User: The target is an Asp23 family protein from Kroppenstedtia, or possibly one domain of it, and the binder is an antibody Fv.

Target: MGAPEREVQGALEAAVAAAAANTEGIQKVTGCEVEVKSPESLVREGERAVTVRLKMVVEYGANIPEVGKRVAGGVRQTIFRISGWGLSEIVLEVEDVYLPDHTAEEGPEKG

Starting design: VH: EVQLVESGGGLVKPGGSLKLSCAASGFTFSSFYMSWVRQSPEKRLEWVAEVDPDSDDTYYPDTLTGRFTISRDNAKNTLYLEMTSLRSEDTAMYYCASEVGRSSYWGQGTLVTVSA VL: DIVMTQSPSSLAVSVGEKVTMSCRSSQSLGSGGYLINLLAWFQQKPGQSPKMLIYWASKRASGVPDRFTGSGSGTDFTLTISSVQAEDLAVYYCKQDFLPQTFGGGTKLEIK

Here is the predicted structure of the unmutated complex.
Amino acid sequence: MGAPEREVQGALEAAVAAAAANTEGIQKVTGCEVEVKSPESLVREGERAVTVRLKMVVEYGANIPEVGKRVAGGVRQTIFRISGWGLSEIVLEVEDVYLPDHTAEEGPEKG
Amino acid sequence: EVQLVESGGGLVKPGGSLKLSCAASGFTFSSFYMSWVRQSPEKRLEWVAEVDPDSDDTYYPDTLTGRFTISRDNAKNTLYLEMTSLRSEDTAMYYCASEVGRSSYWGQGTLVTVSA
Amino acid sequence: DIVMTQSPSSLAVSVGEKVTMSCRSSQSLGSGGYLINLLAWFQQKPGQSPKMLIYWASKRASGVPDRFTGSGSGTDFTLTISSVQAEDLAVYYCKQDFLPQTFGGGTKLEIK
């Protein structure tokens, strides 16, 4: 994989993880993998060329399907703003549900 | 070649309404986020609205919420901006735009003048 | 909203001179460990729509001459034109790409 592809992919991974973590209903993101269609030089503007896998902990009582839709929307928008590419596929893996009795001082991240 | 051509601007009285159109060509319109950006007579640029490729979500600045509606028709490669309750401060050149991460495409604009 | 402040508001230079202009944001545009700053520079020539010169604070858009250089990070950004040409007469805007997107007030470059 060429150096320019790794630079953009790394920046996308950081931004996508942040977008997901700031989504209402997400307690934290524990994993983020982003793959860009190779070779990057052949990817056209607007092309759905990015796949994302996220591992997340959701807040207790969250509507998981609705949280998933919000995460996917924010991630898709973030990818487009940074790269000009579209999201081809997103896989959301809920690892755990956060128990609220440990959230007295510092609550979950805000979306 | 990417082309964005706005139309529908004109002179309107305060409280009036207008619907702007933007005809797009030279790219796969249904894959792009599309925006409206306006430029005041004082040359200030202000983002006005954005719509995602599938029309599932629209975005507006808080100051314009409820008065402006962005929409798109992907079958016709056309972006719209419906403006209601127009005020003199809405007088501006309205640009259709698409920002594609590392590229930015703008039309030539359509002038909206709100005057009694 | 993130406030973008540009300076100076205008300046005049001769062909061949170096020009530097500033853009400052009220919040970091690369916070959270981003390798990329979500800051773009635009050029608007008289009678034309804006054209992007720089994206991600420092990367030149396609077709933009090497004399245009973007730099800076966080909250402080600079556009430099190393040797101004007559065709560089324009207003230059910075824009941040978080939502809602916001523009600076512009720097007008005049050629003496």
């Amino acid at each position: 994989m060429g150096a320019p592809e790794r630079e953009v992919q790394g920046a996308l991974e950081a931004a996508v993880a942040a977008a997901a973590a700031n989504t209402e209903g997400i307690q934290k993101v524990t994993g983020c993998e982003v793959e860009v269609k190779s070779p990057e030089s052949l990817v056209r503007e607007g092309e759905r060329a990015v796949t994302v896998r996220l591992k997340m902990v959701v807040e207790y009582g969250a509507n998981i399907p609705e949280v998933g839709k919000r995460v996917a929307g924010g991630v898709r928008q973030t990818i487009f703003r940074i790269s000009g590419w579209g999201l081809s596929e997103i896989v959301l893996e809920v690892e755990d549900v956060y128990l609220p009795d440990h959230t007295a001082e510092e609550g979950p991240e805000k979306g | 070649e990417v082309q964005l051509v706005e139309s529908g601007g004109g002179l309107v009285k305060p409280g009036g309404s207008l619907k702007l159109s933007c005809a797009a060509s030279g790219f796969t319109f249904s894959s792009f986020y599309m925006s409206w950006v306006r430029q005041s007579p004082e040359k200030r640029l202000e983002w006005v609205a954005e719509v995602d490729p599938d029309s599932d979500d629209t975005y507006y600045p808080d100051t314009l919420t409820g008065r402006f509606t962005i929409s798109r028709d992907n079958a016709k490669n056309t972006l719209y901006l419906e403006m209601t309750s127009l005020r003199s401060e809405d007088t501006a050149m309205y640009y259709c735009a698409s920002e594609v991460g590392r590229s930015s495409y703008w039309g030539q604009g359509t002038l909206v003048t709100v005057s009694a | 909203d993130i406030v973008m402040t540009q300076s100076p508001s205008s300046l005049a230079v001769s062909v061949g001179e170096k020009v530097t202009m500033s853009c400052r944001s009220s919040q970091s545009l690369g916070s959270g460990g981003y390798l990329i700053n979500l800051l773009a520079w635009f050029q608007q020539k008289p009678g034309q729509s804006p054209k992007m010169l720089i994206y991600w604070a420092s990367k030149r858009a396609s077709g933009v001459p090497d004399r245009f250089t973007g730099s800076g990070s966080g909250t402080d950004f600079t556009l430099t034109i190393s040797s101004v040409q007559a065709e560089d007469l324009a207003v230059y805007y910075c824009k941040q790409d978080f939502l809602p997107q916001t523009f600076g007030g512009g720097t007008k470059l005049e050629i003496k």

How does this design sit?

Expert: All structures and outcomes here are computed, not measured. H: and L: mark the antibody's heavy and light chains, each numbered sequentially; target residues have no prefix.

The antibody grips the helix carrying Arg76, Gln77, Phe80, Arg81 and Ile82. H:Phe32, H:Tyr33 and H:Val100 lie against Phe80, H:Glu50 pairs with Arg81, and H:Asp54 pairs with Arg48 and Arg76. H:Ser103 and H:Tyr105 hydrogen-bond to Glu45 in a nearby loop. The light chain meets Arg81 and Ile82 and reaches another helix at Glu7, Val8 and Ala11.

User: Where does a mutant with H:threonine 28 to leucine, H:aspartate 52 to serine, H:aspartate 54 to asparagine and H:arginine 102 to leucine stand against the starting design, our incumbent?

Expert: Behind it in predicted binding, with no reliable placement on the target. H:Thr28 has no lasting contact to lose, but H:Asp52 grazes Arg76, H:Asp54 forms salt bridges, and H:Arg102 rests on Trp85. Removing acids beside the arginines may hurt, though no change is isolated.

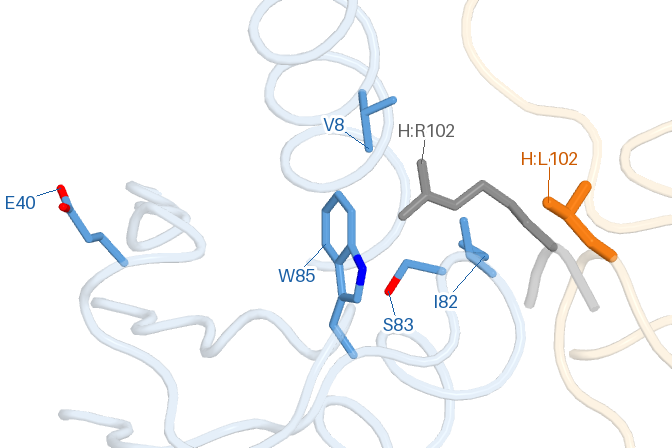
H:arginine 102 to leucine near Ile82, Ser83 and Trp85, with the old side chain gray, the new one orange and target residues blue. Only one of the repeated predictions is pictured each time, with dashes for its possible hydrogen bonds; the text counts only contacts that most of the models share.

User: Is H:tyrosine 33 to proline, H:aspartate 54 to leucine, H:tyrosine 105 to lysine and L:tyrosine 34 to valine a downgrade?

Expert: Yes, a predicted downgrade, and its pose is uncertain. It removes the ring on Gln77 and Phe80, the acid between Arg48 and Arg76, and the hydroxyl bonded to Glu45. Any of these could matter; L:Tyr34 has no steady contact at this stage.

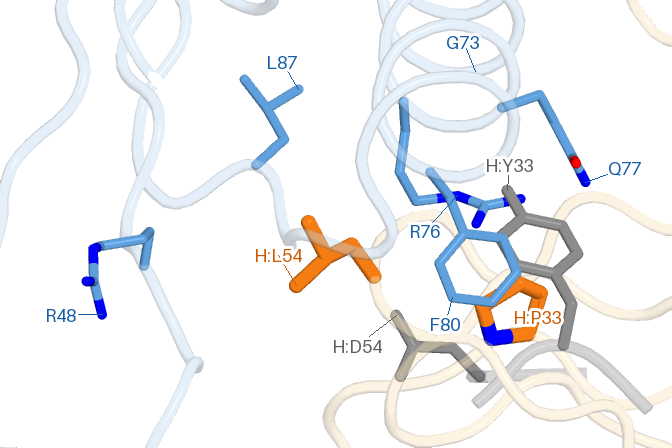
H:tyrosine 33 to proline and H:aspartate 54 to leucine, with Arg48, Arg76, Gln77 and Phe80.

User: Rate H:proline 53 to glutamate as positive, negative or null for affinity.

Expert: Strongly negative, by prediction. H:Pro53, in the second heavy-chain loop, makes no stable contact, and the mutant cannot be placed with confidence, so contacts offer no explanation. With these neighbors, the loop may depend on proline's rigidity.

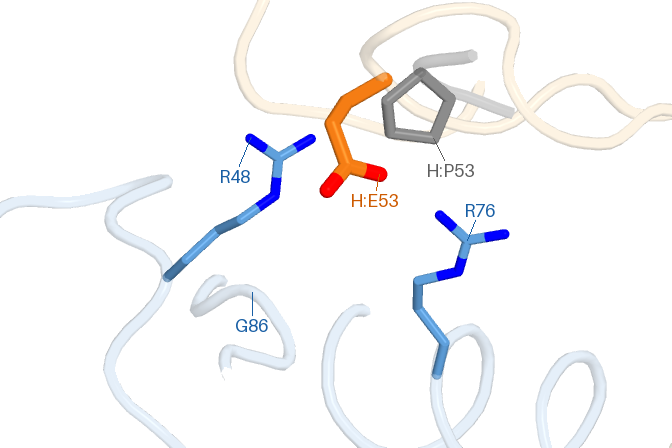
H:proline 53 to glutamate, with Arg48, Arg76 and Gly86.

User: In what direction, if any, does L:proline 100 to glycine move binding?

Expert: Upward, in the model, so this mutant becomes the incumbent. The proline, in the third light-chain loop, has no steady contact, while glycine just brushes Arg81. H:Tyr33 gains packing on Arg76, and H:Arg102 leaves Trp85. Glycine's flexibility may let the loop settle better beside Arg81.

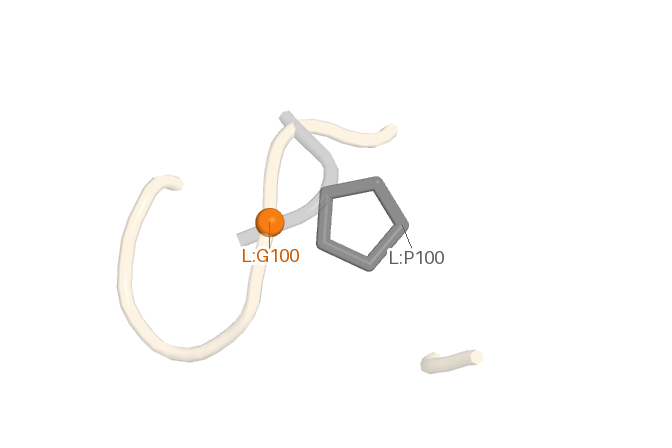
L:proline 100 to glycine, with no target residue close enough to be drawn.

User: Where does H:tyrosine 33 to histidine, H:tyrosine 59 to leucine, H:glycine 101 to tyrosine and L:glycine 33 to isoleucine stand?

Expert: Far behind the incumbent in predicted binding, without a dependable pose. Both original tyrosines lie on Gln77, and L:Gly33 grazes Ala14. H:Gly101 skims the stretch from Phe80 to Gly84, where a large ring may not fit, but the blame cannot be apportioned.

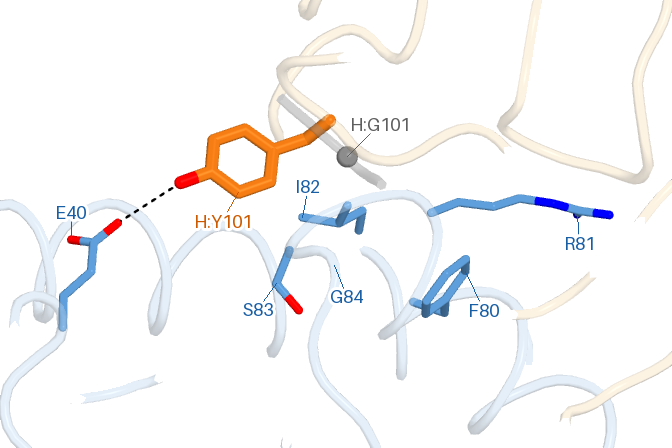
H:glycine 101 to tyrosine beside Phe80 through Gly84.

User: Is H:tyrosine 33 to histidine, H:proline 53 to isoleucine, H:aspartate 54 to serine and L:aspartate 97 to tyrosine a downgrade?

Expert: No, it is predicted to be essentially a lateral move, and the incumbent stays. H:His33 keeps Arg76 and Phe80 but loses Gln77. H:Ile53 merely brushes Arg48, whereas the proline now rests on Arg76, and H:Ser54 gives up the salt bridges. L:Tyr97 trades a backbone bond to Arg81 for packing on Arg81 and Ile82. H:Asp57 picks up Arg76, and H:Tyr59 bonds to the Gly73 backbone, which may offset the losses.

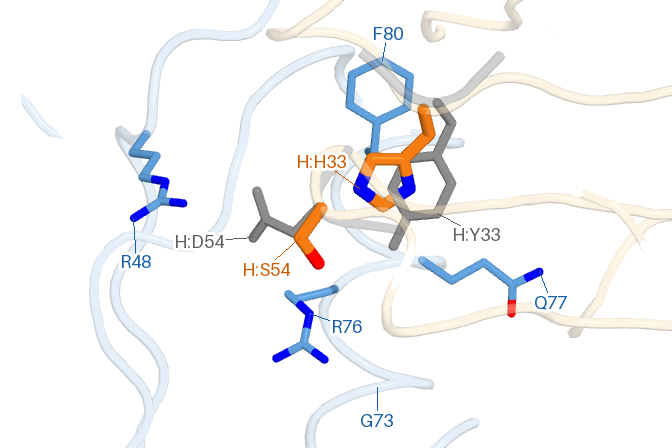
H:tyrosine 33 to histidine and H:aspartate 54 to serine, with Arg48, Arg76, Gln77 and Phe80.

User: How does H:glycine 101 to lysine rate for affinity?

Expert: Strongly negative, most likely; the model finds no convincing pose. Glycine lets the third heavy-chain loop run close along Phe80 to Gly84. A long side chain probably crowds that approach, which would also fit the tyrosine mutant.

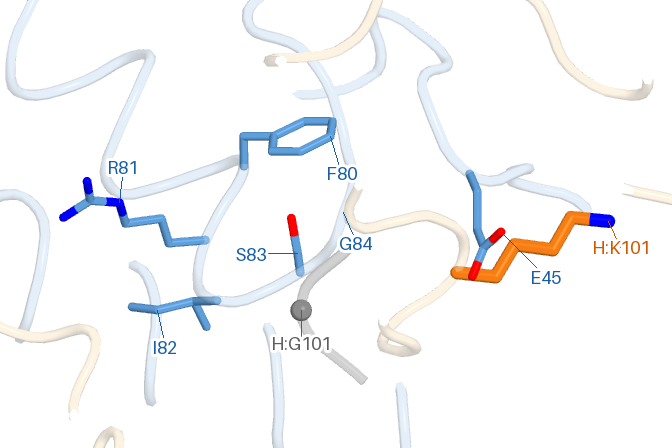
H:glycine 101 to lysine, laid onto the earlier design's pose, beside Phe80 through Gly84.

User: Which way does binding go with H:tyrosine 33 to isoleucine, H:proline 53 to valine, H:arginine 102 to asparagine and H:serine 103 to asparagine?

Expert: Sharply downward, as computed, with the placement unresolved. The original residues supply a ring across Arg76, Gln77 and Phe80, further packing on Arg76, and hydrogen bonds to the Ser83 backbone and Glu45. Losing the flat ring is one plausible cause among several.

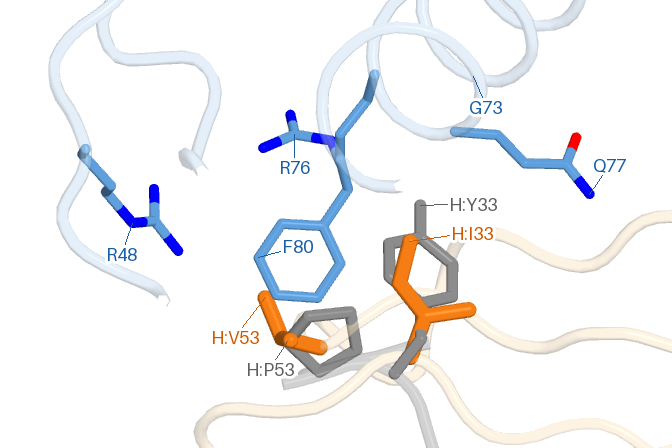
H:tyrosine 33 to isoleucine and H:proline 53 to valine, with Arg48, Arg76, Gln77 and Phe80.

User: Where does H:proline 53 to glutamate together with H:glycine 101 to lysine stand?

Expert: Far behind, by prediction, and again with no trustworthy pose. It replaces the proline against Arg76 and the glycine beside Phe80 to Gly84. Each change fares badly alone, and combining them rescues neither.

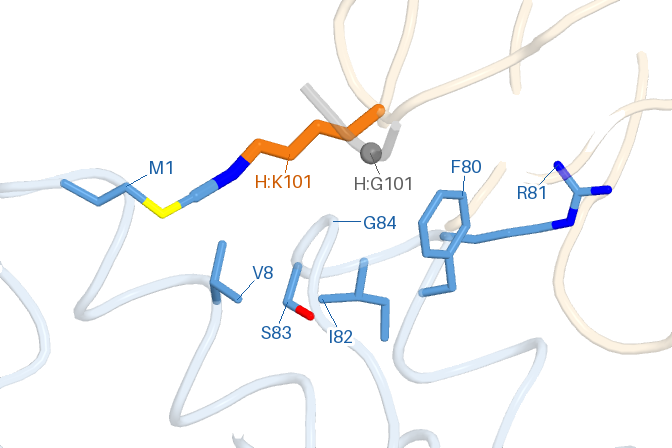
H:glycine 101 to lysine, with Phe80, Arg81, Ile82, Ser83 and Gly84.

User: Is L:tyrosine 34 to lysine a downgrade?

Expert: Yes, a modelled downgrade. In the incumbent, this tyrosine in the first light-chain loop covers Ala15 and Ala18; lysine finds no steady partner. L:Lys59 also loses its salt bridge to Glu7, although H:Gly101 gains a backbone bond to Arg81. A long, charged side chain may be a poor match for this alanine-rich face.

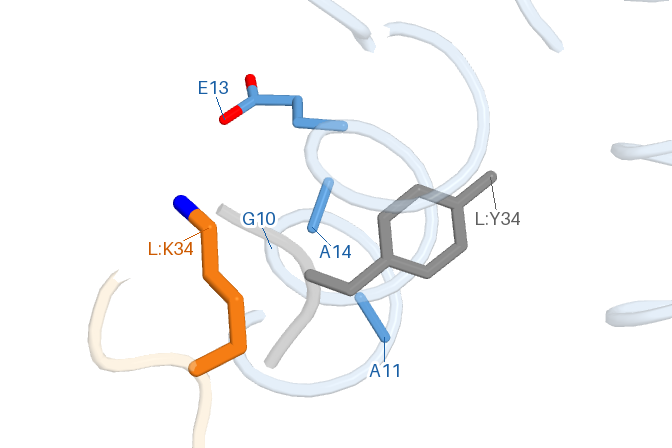
L:tyrosine 34 to lysine, with the old binder laid onto the new pose, near Gly10, Ala11, Glu13 and Ala14.

User: Rate H:phenylalanine 32 to leucine, H:tyrosine 33 to phenylalanine, H:proline 53 to glutamate and L:tyrosine 34 to serine.

Expert: Strongly positive for predicted affinity, making this the incumbent. The pose shifts. H:Leu32 keeps Glu45 and Phe80 but releases Gly46. H:Phe33 still covers Arg76, Gln77 and Phe80, without the hydroxyl's bond to the Gln77 backbone. H:Glu53 replaces packing on Arg76 with a salt bridge, and L:Ser34 leaves the alanines. H:Asp57 also pairs with Arg76 and H:Tyr59 engages Gly73, while the bridges from H:Glu50 to Arg81 and H:Asp54 to Arg76 disappear.

No single change earns the credit. H:Glu53 does badly in earlier mutants, so its value seems to depend on its neighbors and the pose. The packing of L:Tyr34 is evidently dispensable here.

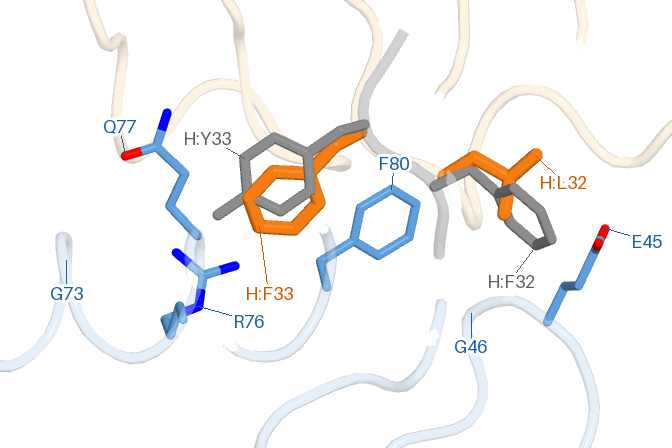
H:tyrosine 33 to phenylalanine and H:phenylalanine 32 to leucine, with Glu45, Gly46, Arg76, Gln77 and Phe80.

User: In what direction do H:glutamate 99 to isoleucine and H:valine 100 to threonine move binding?

Expert: Upward, in the prediction, and both carry forward into the incumbent. H:Glu99 only grazes Phe80 and Arg81, and isoleucine grazes just Phe80. H:Thr100 keeps valine's packing on Phe80 and Gly84 but drops Glu45. H:Arg102 settles onto Ser83 and L:Phe98 gains a backbone bond to Arg81, while the bridges from H:Glu53 to Arg76 and L:Asp97 to Arg81 go. Removing a poorly paired charge beside Phe80 may help, but the two changes are not separated.

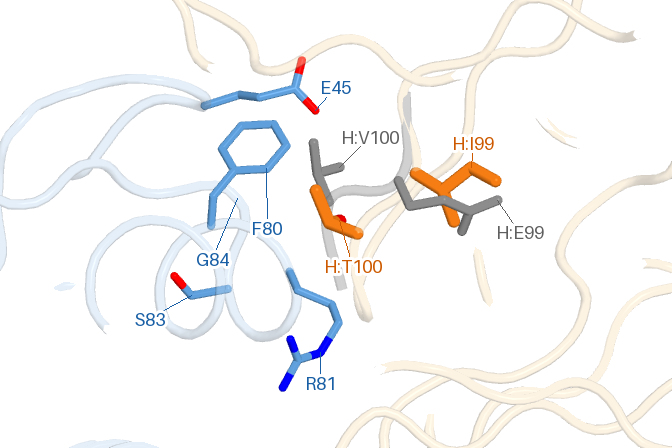
H:valine 100 to threonine and H:glutamate 99 to isoleucine, with Glu45, Phe80, Arg81 and Gly84.

User: Where does H:aspartate 56 to arginine stand?

Expert: Level with the incumbent in predicted binding, so it is not kept. Aspartate only skims Arg76. Arginine lies against it, bringing positive charge close to both Arg48 and Arg76. The added packing and the repulsion may cancel.

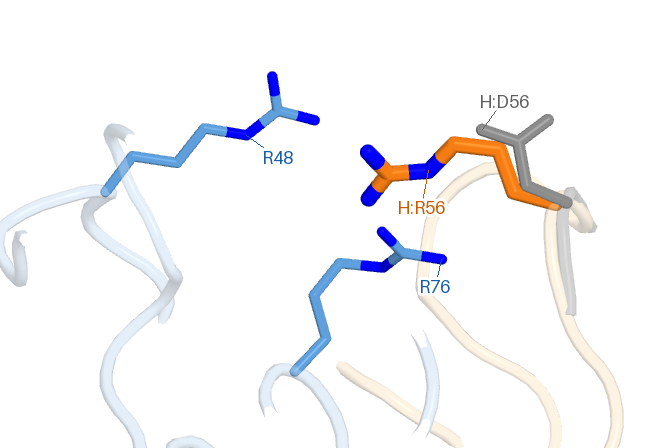
H:aspartate 56 to arginine, with Arg48 and Arg76.

User: Is L:leucine 38 to phenylalanine a downgrade?

Expert: No, a lateral move in the model, and leucine stays. The larger ring keeps Ile82 and adds Ala11, Leu12 and Ala15. However, H:Glu53 switches from Arg48 to Arg76, H:Asp54 loses Arg48, and L:Ser34 loses a bond it now makes to the Glu7 backbone. Filling this hydrophobic space seems to trade contacts without net gain.

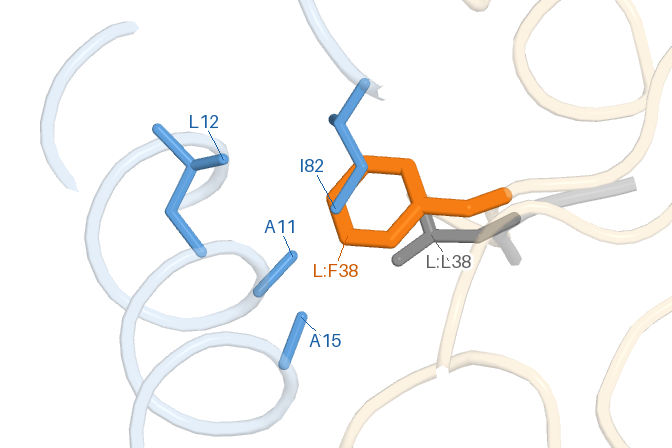
L:leucine 38 to phenylalanine, with Ala11, Leu12, Ala15 and Ile82.

User: Rate H:glutamate 50 to threonine, H:threonine 100 to isoleucine, L:phenylalanine 98 to methionine and L:glutamine 101 to tyrosine.

Expert: Strongly negative for computed affinity, so the incumbent holds. H:Thr50 loses glutamate's hydrogen bond to Gln77, probably being too short. L:Met98 keeps Ala14 and Ala15 but no longer covers Ala18. H:Ile100 adds contact with Glu45, and L:Tyr101 lies on Arg81 as glutamine does. H:Glu53 and H:Asp54 both let go of Arg48. These losses may add up, though none is isolated.

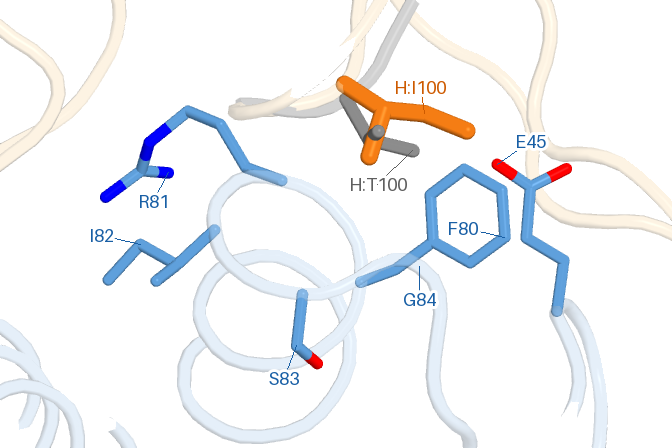
H:threonine 100 to isoleucine, with Glu45, Phe80 and Gly84.

User: Which design is best overall, and what does this target want?

Expert: The best carries H:Leu32, H:Phe33, H:Glu53, H:Ile99, H:Thr100, L:Ser34 and L:Gly100. It is predicted to bind far better than the start, with a confidently modelled interface.

Final design: VH: EVQLVESGGGLVKPGGSLKLSCAASGFTFSSLFMSWVRQSPEKRLEWVAEVDEDSDDTYYPDTLTGRFTISRDNAKNTLYLEMTSLRSEDTAMYYCASITGRSSYWGQGTLVTVSA VL: DIVMTQSPSSLAVSVGEKVTMSCRSSQSLGSGGSLINLLAWFQQKPGQSPKMLIYWASKRASGVPDRFTGSGSGTDFTLTISSVQAEDLAVYYCKQDFLGQTFGGGTKLEIK

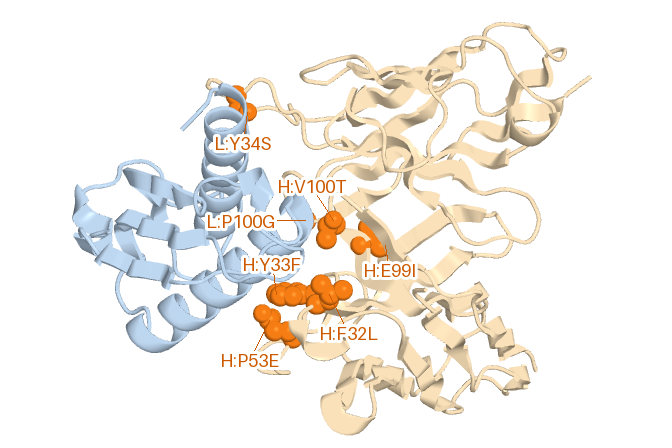
The whole final complex, with the target pale blue, the binder pale orange and side chains that differ from the start as orange spheres.

The predictions favor covering Phe80 with H:Leu32, a compact H:Thr100 and a ring at H:33 that also spans Arg76 and Gln77. They favor acids facing the arginines, with H:Asp52 and H:Asp57 at Arg76 and H:Glu53 and H:Asp54 at Arg48, although H:Glu53 works only alongside other changes. H:Glu50 hydrogen-bonds to Gln77, and the hydroxyls of H:Ser103 and H:Tyr105 meet Glu45.

Arg81 is held largely by the binder's backbone, at H:Gly101, L:Asp97, L:Phe98 and L:Gly100, with glycine favored at H:101 and L:100. The other helix takes hydrophobic side chains, L:Ile36 and L:Trp56 on Val8 and L:Phe98 and L:Leu99 on the alanines, while the small, polar L:Ser34 bonds to Glu7.

The predictions argue against a bulky residue at H:101, lysine at L:34, and stripping several polar contacts at once. Extra bulk at L:38 or positive charge at H:56 brings no expected gain.